Designing a nanobody against an Alba-like protein from Ogataea

The target is the DNA/RNA-binding protein Alba-like domain-containing protein from Ogataea, possibly a single domain of it: MDEAVLKHLQRVPNLEQVVVRKNDGIKEKLDVLLSKCEQTPANIVLMAENEGIQKLLTIVEIMKRKHPTHQQFNKLTYREKSREASGPQDELRLQKPIKMPILYIYLHIGTDDSKTIDMDELKSQLADADWSCQSSSN

The starting nanobody, numbered sequentially along its chain, is: QVQLVESGGGLVQAGGSLRLSCAASRSISIFYFMGWYRQAPGKQRELVADINHRGRTKYADSVKGRFTIARDNAKNTAYLQMNSLKPEDTAVYYCNALRLDYGVEELWGQGTQVTVSS

A model of the two together, with the target as the first chain:
Amino acid sequence: MDEAVLKHLQRVPNLEQVVVRKNDGIKEKLDVLLSKCEQTPANIVLMAENEGIQKLLTIVEIMKRKHPTHQQFNKLTYREKSREASGPQDELRLQKPIKMPILYIYLHIGTDDSKTIDMDELKSQLADADWSCQSSSN
Amino acid sequence: QVQLVESGGGLVQAGGSLRLSCAASRSISIFYFMGWYRQAPGKQRELVADINHRGRTKYADSVKGRFTIARDNAKNTAYLQMNSLKPEDTAVYYCNALRLDYGVEELWGQGTQVTVSS
Repeated sequence: MDEAVLKHLQRVPNLEQVVVRKNDGIKEKLDVLLSKCEQTPANIVLMAENEGIQKLLTIVEIMKRKHPTHQQFNKLTYREKSREASGPQDELRLQKPIKMPILYIYLHIGTDDSKTIDMDELKSQLADADWSCQSSSN
Repeated sequence: QVQLVESGGGLVQAGGSLRLSCAASRSISIFYFMGWYRQAPGKQRELVADINHRGRTKYADSVKGRFTIARDNAKNTAYLQMNSLKPEDTAVYYCNALRLDYGVEELWGQGTQVTVSS
């Protein structure tokens, strides 16, 4: 995961980091992720690139269905693909950069009765860093 | 189309037992979750019990020690054994299952009335 993005969450205690890849087994990922949510509050940041984003969204939807008390924050970013500079075509054309979308989802699950995090302050800091807070209406 | 076929409800005296069953209408991949929710008149639907594909169970606090959920993966069937029934267990019980083959597919049964008389 990008360290600059993770700095936005540096004040979150016990942050679990999970990468979701296109070819990962959904059931195996869910077994691990739901196990991490047995002790609340649970703090999890998930990341997926490009084709893995759909699987990330599926996993998060299931986690939210099983944990109605949650907060979700999203950050969409991108990475330029590496290119092999070969062939005359690449040298003679103006080309748009190839951009690969990267989605980060931070989930706070459960109630923090110990108030280990000031969630209002965290929400404000994440908004300043271009994270979006998603309502739980759906 | 896969449907959930429910059975086993009815009227029972307090302290009695019932066993609910929920079966898939056809054999497909194993559901990730199977379980029951219940809804009493004027109340929101609440989780009663669920069981994942590896047999890990979760129960509402109000039913722990009295209800037991199990599944038979070969039959895509779940069972809820309800012992020591109380009048407050009176509700419509809905089977619920989650299938993950092509996205998230959530299935609901038609609901089974359970009535516990005092």

All structures and effects described here are model predictions, and none has been tested by experiment.

The first candidate, V104Q, is predicted to loosen the binder's hold on the target compared with the starting design. Val104, in the binder's CDR3, packs against target Ile62. Glutamine is longer and polar, so it may suit that hydrophobic neighbor less well, though the variant has no reliable pose in which to check. Valine stays.

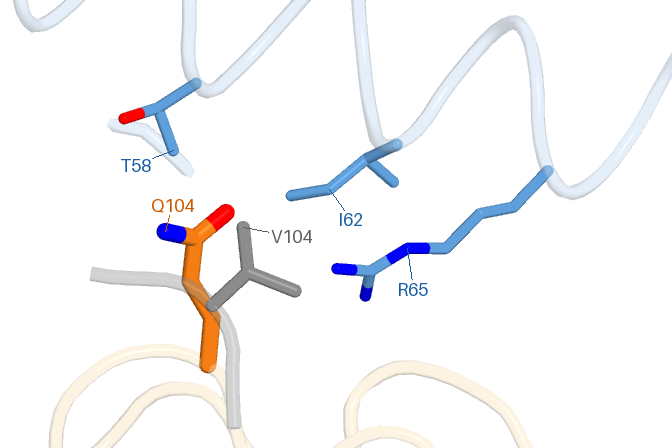
V104Q beside target Thr58, Ile62 and Arg65, with the old side chain gray, the new one orange and target residues blue. Throughout, dashed lines are the polar contacts of just the one model drawn; the text counts only contacts that most of the models share.

Following F33Q/E106Q, the modelled complex is much less stable. Phe33 in CDR1 lies against target Leu34 and Lys66, while Glu106 in CDR3 forms a salt bridge with target Arg65. The glutamines remove an aromatic surface and a charge together, and the model cannot place the variant with confidence. Either loss could be responsible, and neither mutation is kept.

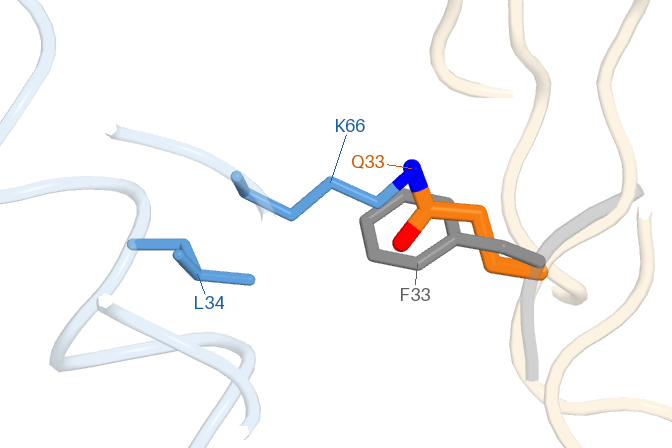
F33Q near target Leu34 and Lys66, with the variant laid onto the earlier design's pose.

For I30G, the binding prediction improves on the starting design. The binder's Ile30, in CDR1, only grazes target Lys27, and glycine does the same, so the contacts do not explain the gain. Glycine permits backbone angles that other residues avoid, which may help the loop settle. This candidate becomes the best design so far.

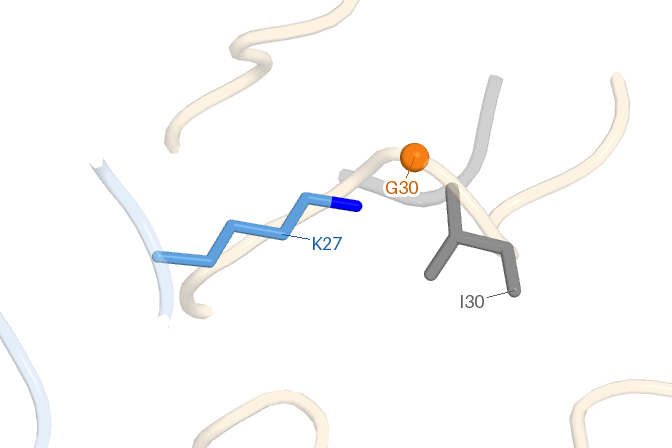
I30G beside target Lys27.

The G30W change seems to hurt predicted binding badly. It puts the largest side chain where the binder's glycine just brushes target Lys27, and no dependable pose results. Since glycine outperforms both isoleucine and tryptophan, this CDR1 position probably favors small size or backbone freedom. Gly30 is retained.

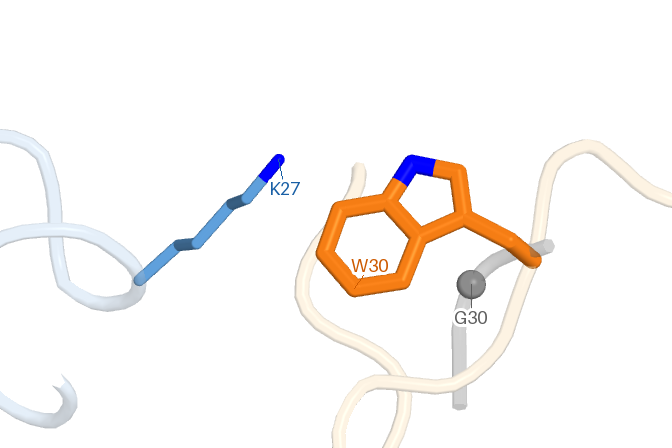
G30W beside target Lys27.

Candidate Y32F/V104P gives a large loss of predicted affinity. Tyr32 in CDR1 packs against target Lys27, Leu30 and Leu34, and hydrogen-bonds to both the side chain and backbone of target Asp31. Phenylalanine keeps the ring but lacks the hydroxyl, while proline constrains CDR3 where Val104 meets target Ile62. The missing hydroxyl is a plausible cause, but with paired mutations and an uncertain pose, that remains an inference. Both are dropped.

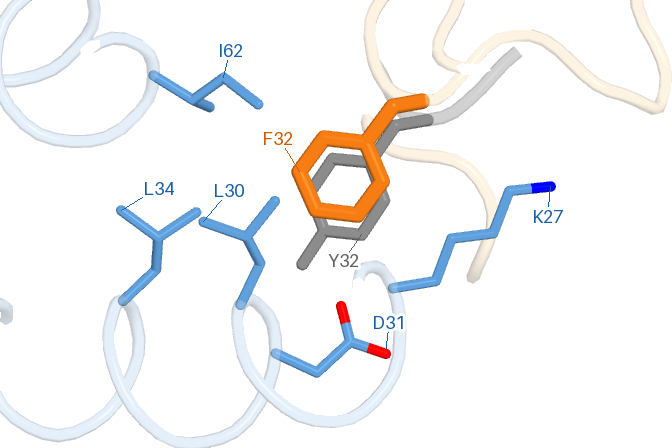
Y32F among target Lys27, Leu30, Asp31, Leu34 and Ile62.

Next to the best design so far, the R56Y variant is predicted to bind worse. Arg56 in CDR2 forms a salt bridge with target Glu38, which neutral tyrosine cannot reproduce. The variant's placement is unresolved, so we cannot tell whether the ring finds anything in return. In this background, arginine stays.

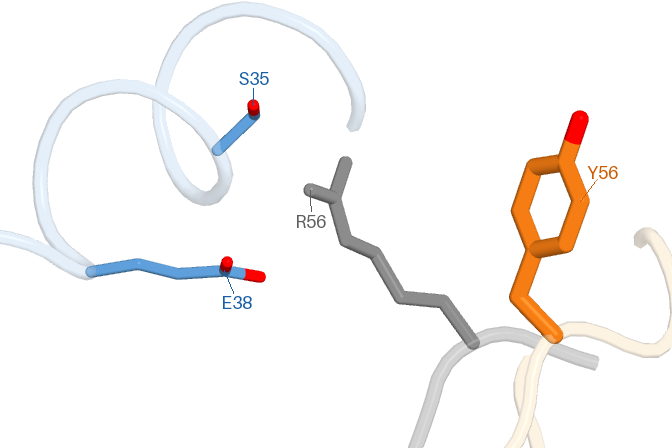
R56Y near target Ser35 and Glu38.

N52S leaves the modelled hold on the target far looser. Asn52 in CDR2 makes only marginal contact with target Asp31, and the serine variant has no trustworthy pose. So faint a contact does not account for so large a loss. Asparagine may support the loop that presents the binder's His53 and Arg54 to Asp31, and it is kept.

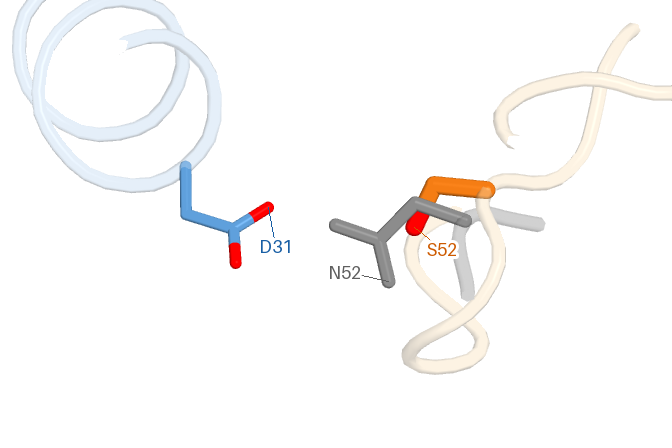
N52S beside target Asp31.

With Y32N/R54Y, the computed complex is much less stable. Both original binder residues engage target Asp31, Tyr32 through hydrogen bonds and Arg54, in CDR2, through a salt bridge. Asparagine gives up the ring that covers the nearby leucines, and tyrosine gives up the positive charge. The model finds no convincing arrangement, the two effects cannot be separated, and the pair is discarded.

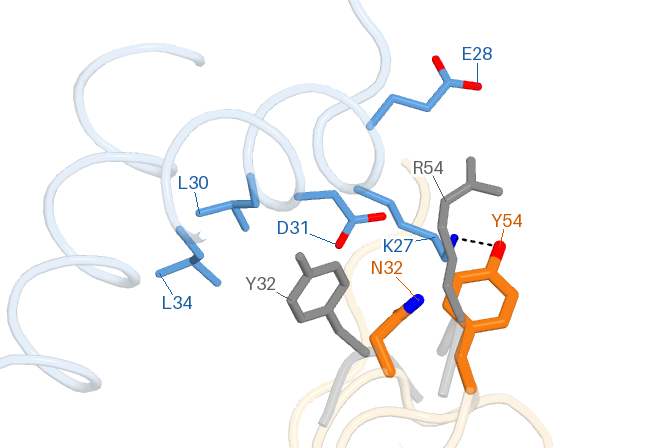
Y32N/R54Y near target Lys27, Glu28, Leu30, Asp31 and Leu34.

The binding prediction for Y32P/L100T is weaker than for the best design so far. The binder's Pro32 still packs against target Lys27 and Leu30, but loses tyrosine's contact with Leu34 and its hydrogen bonds to Asp31. In CDR3, Leu100 only skims the target, whereas Thr100 packs against target Ile26 and Thr58. Binder Val104 also gains target Glu61 and Arg65, while binder Leu98 leaves target Ile62. The new packing apparently does not repay what is lost, and neither mutation is carried forward.

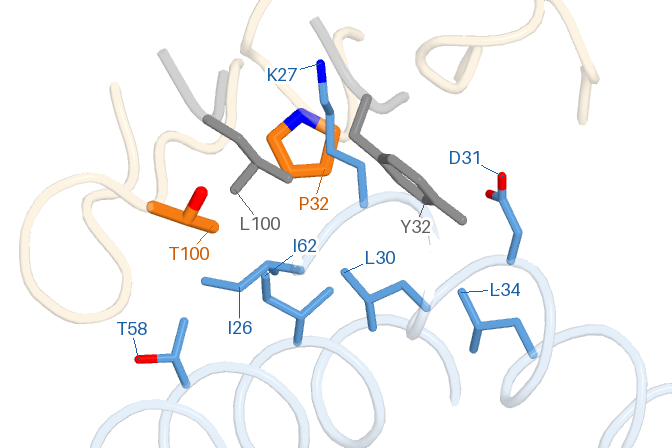
Y32P/L100T with target Ile26, Lys27, Leu30, Asp31, Leu34, Thr58 and Ile62.

The K58I change appears to help predicted binding. The binder's Lys58, in CDR2, hardly reaches target Lys66 and His67, whereas isoleucine packs against Lys66. Removing a positive charge beside a target lysine, and offering a nonpolar surface to its hydrocarbon stem, could both contribute.

The pose shifts as well. In the binder's framework, Tyr37 now hydrogen-bonds to target Lys66, and Leu47 packs against Lys66 and Pro68. Meanwhile, binder Leu98 and Val104 lose their packing on target Ile62, and binder His53 loses its packing on target Lys27. One mutation can thus redistribute contacts across an interface. K58I joins I30G in the best design so far.

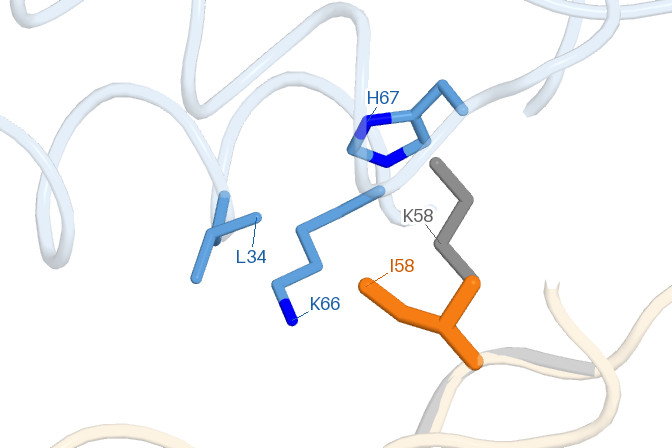
K58I near target Leu34, Lys66 and His67, with the old binder laid onto the new pose.

Candidate R54K leaves predicted affinity about level. Like arginine, lysine at this CDR2 position packs against target Asp31 and forms a salt bridge with it. Either long, positive side chain seems able to do the job. With nothing gained, Arg54 stays.

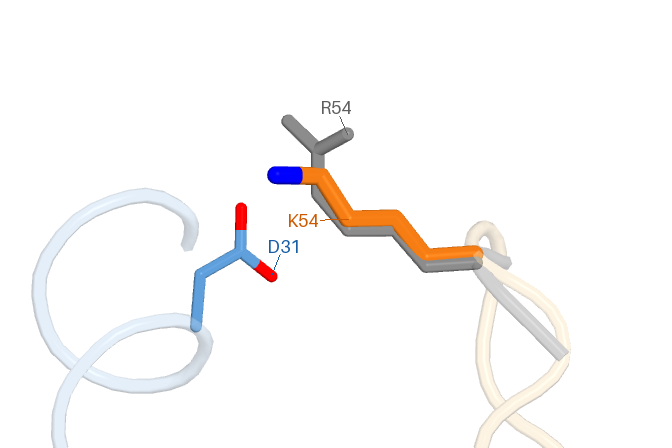
R54K beside target Asp31.

Compared with the best design so far, the M34I/R56Y variant is expected to bind better. Binder position 34, in CDR1, has no steady target contact as either methionine or isoleucine, so any effect there is probably indirect. In the current pose, the binder's Arg56 no longer pairs with target Glu38; it packs against target Leu34 and hydrogen-bonds to the backbone of Leu34 and Cys37. Tyr56 lays its ring against Leu34, Cys37 and Glu38, and hydrogen-bonds to target His67.

Recall that R56Y alone was unfavorable earlier. It may fare differently now because there is no salt bridge to sacrifice, or the gain may come from M34I. Both mutations are carried forward.

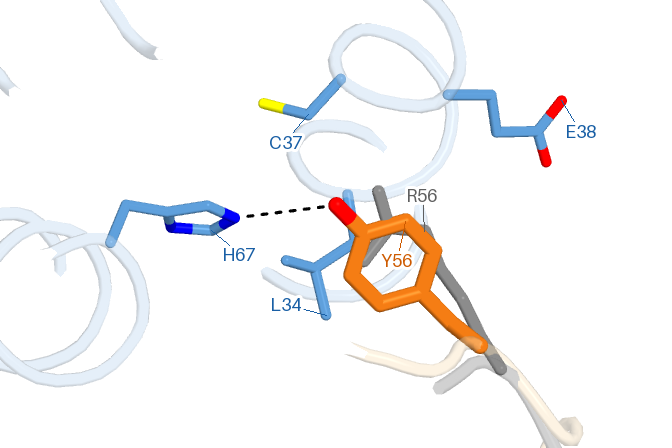
R56Y among target Leu34, Cys37, Glu38 and His67.

F33Y/Y56L makes the predicted grip on the target much looser. The first mutation adds a hydroxyl to the binder ring that sits against target Leu34 and Lys66, where it could be crowded or buried without a partner. The second removes the ring and hydroxyl with which binder Tyr56 meets target Leu34, Cys37, Glu38 and His67. No reliable pose emerges to show which matters more, and both are set aside.

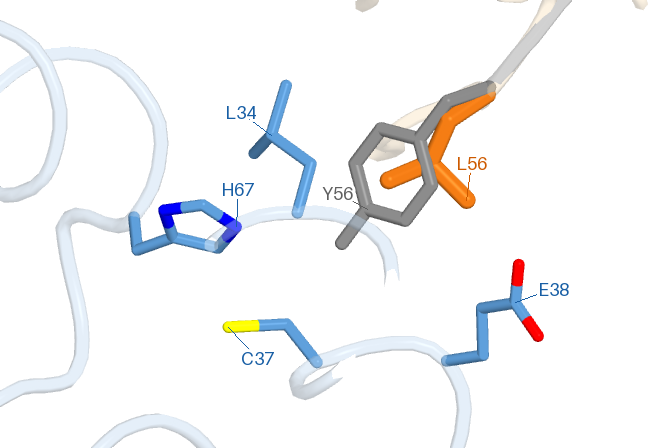
Y56L near target Leu34, Cys37, Glu38 and His67, with the variant laid onto the earlier design's pose.

After I58F/E106K, the modelled complex is far less stable. Phenylalanine adds bulk where the binder's Ile58 fits against target Lys66. Lysine reverses the charge of binder Glu106, so the attraction to target Arg65 would become a repulsion. That is a reasonable suspect, but the pose is uncertain and the larger ring could share the blame. Ile58 and Glu106 remain.

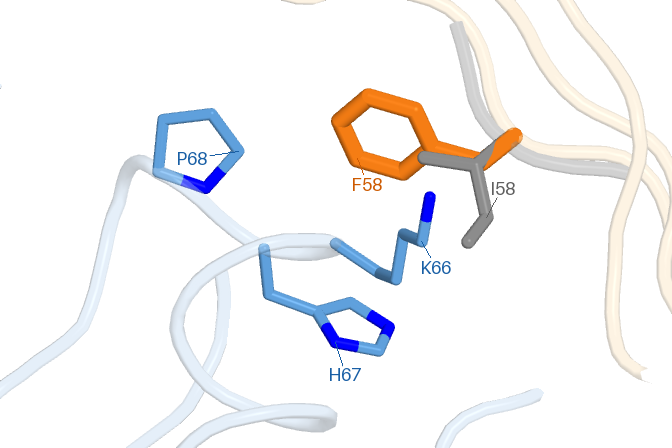
I58F near target Lys66, His67 and Pro68, with the variant laid onto the earlier design's pose.

For Y32E, predicted binding is greatly weakened. Tyrosine's packing against target Lys27, Leu30, Asp31 and Leu34 disappears, along with its hydrogen bonds to Asp31, and glutamate places a negative charge close to that same aspartate. Binder His53 regains target Lys27, but binder Tyr56 loses its bond to target His67. This single mutation ties the loss to position 32, probably through both lost contacts and repulsion. Tyr32 is kept.

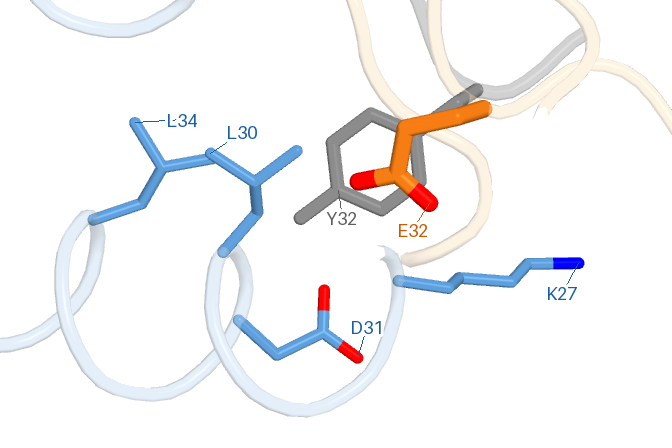
Y32E among target Lys27, Leu30, Asp31 and Leu34.

The Y56V change seems to make little difference to predicted binding. Valine makes no lasting target contact, giving up the packing on target Leu34, Cys37 and Glu38 and the hydrogen bond to His67. Those contacts therefore look dispensable. This cautions against crediting Tyr56 for the gain from M34I/R56Y, and raises suspicion of F33Y in the loss from F33Y/Y56L, although leucine need not behave like valine. Tyr56 stays.

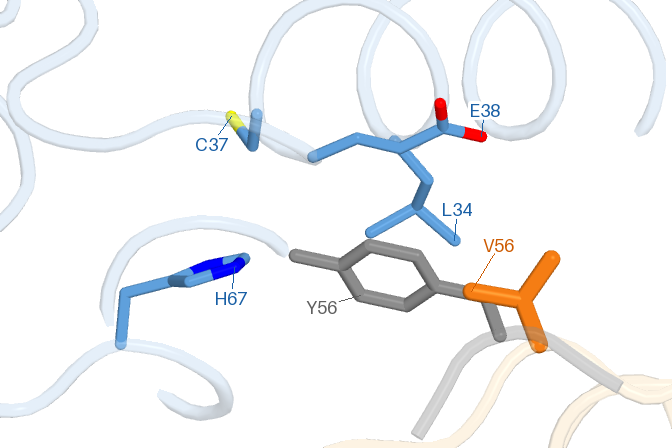
Y56V near target Leu34, Cys37, Glu38 and His67.

Candidate D101N/V104P gives roughly equal predicted affinity. In CDR3, Asp101 forms a salt bridge with target Lys27, whereas asparagine makes no steady contact. Val104 only brushes target Thr58 and Ile62, whereas proline packs against both and against Ile26. Elsewhere, binder His53 gains packing on Lys27, but binder Tyr37, Arg54 and Tyr56 lose their polar links to target Arg65, Asp31 and His67, respectively. Added packing may offset the lost polar contacts. Proline's tolerance here also points toward Y32F in the earlier Y32F/V104P loss, though the background has changed. The pair is not adopted.

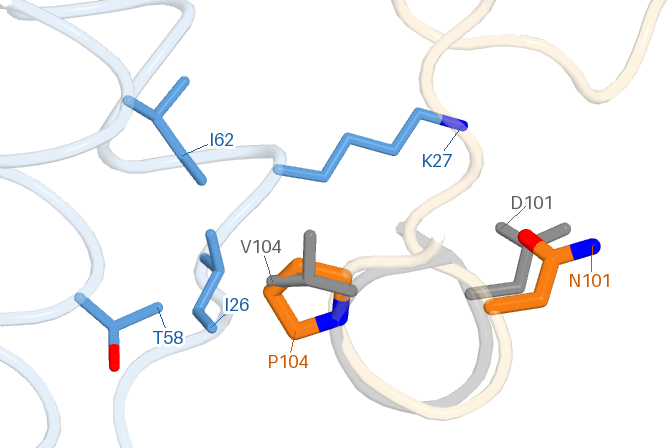
D101N/V104P near target Ile26, Lys27, Thr58 and Ile62.

The best design overall carries I30G/M34I/R56Y/K58I and is predicted to bind far better than the start, with moderate confidence in its interface. Its sequence is: QVQLVESGGGLVQAGGSLRLSCAASRSISGFYFIGWYRQAPGKQRELVADINHRGYTIYADSVKGRFTIARDNAKNTAYLQMNSLKPEDTAVYYCNALRLDYGVEELWGQGTQVTVSS

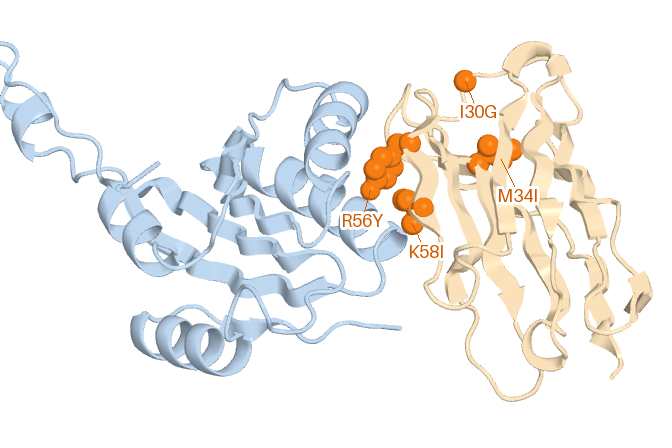
The final complex, with the target pale blue, the binder pale orange and side chains that differ from the start as orange spheres.

The predictions favor a binder that engages two neighboring target patches. On the helix bearing Lys27, Leu30, Asp31 and Leu34, they favor tyrosine at binder position 32, combining a ring for packing with a hydroxyl for Asp31. Binder His53 adds a hydrogen bond to that aspartate, and either arginine or lysine at 54 supplies a countercharge. Binder Phe33 spans target Leu34 and Lys66, linking this patch to the second.

Around target Arg65 and Lys66, the predictions favor negative partners, binder Glu106 and Asp50, with nonpolar packing from Ile58 and Leu47 and hydrogen bonds from Tyr37. Binder Gly30 and Asn52 are worth keeping despite their faint contacts, as is Ile34, whose separate contribution is unknown. Position 56 accepts tyrosine or valine in the final background, and CDR3 has some freedom at 101 and 104. The changes to avoid are bulk at binder position 30, serine at 52, replacement of Tyr32 and, on less direct evidence, alteration of Phe33 or Glu106. Like charges facing target Asp31, Arg65 or Lys66 also appear unfavorable.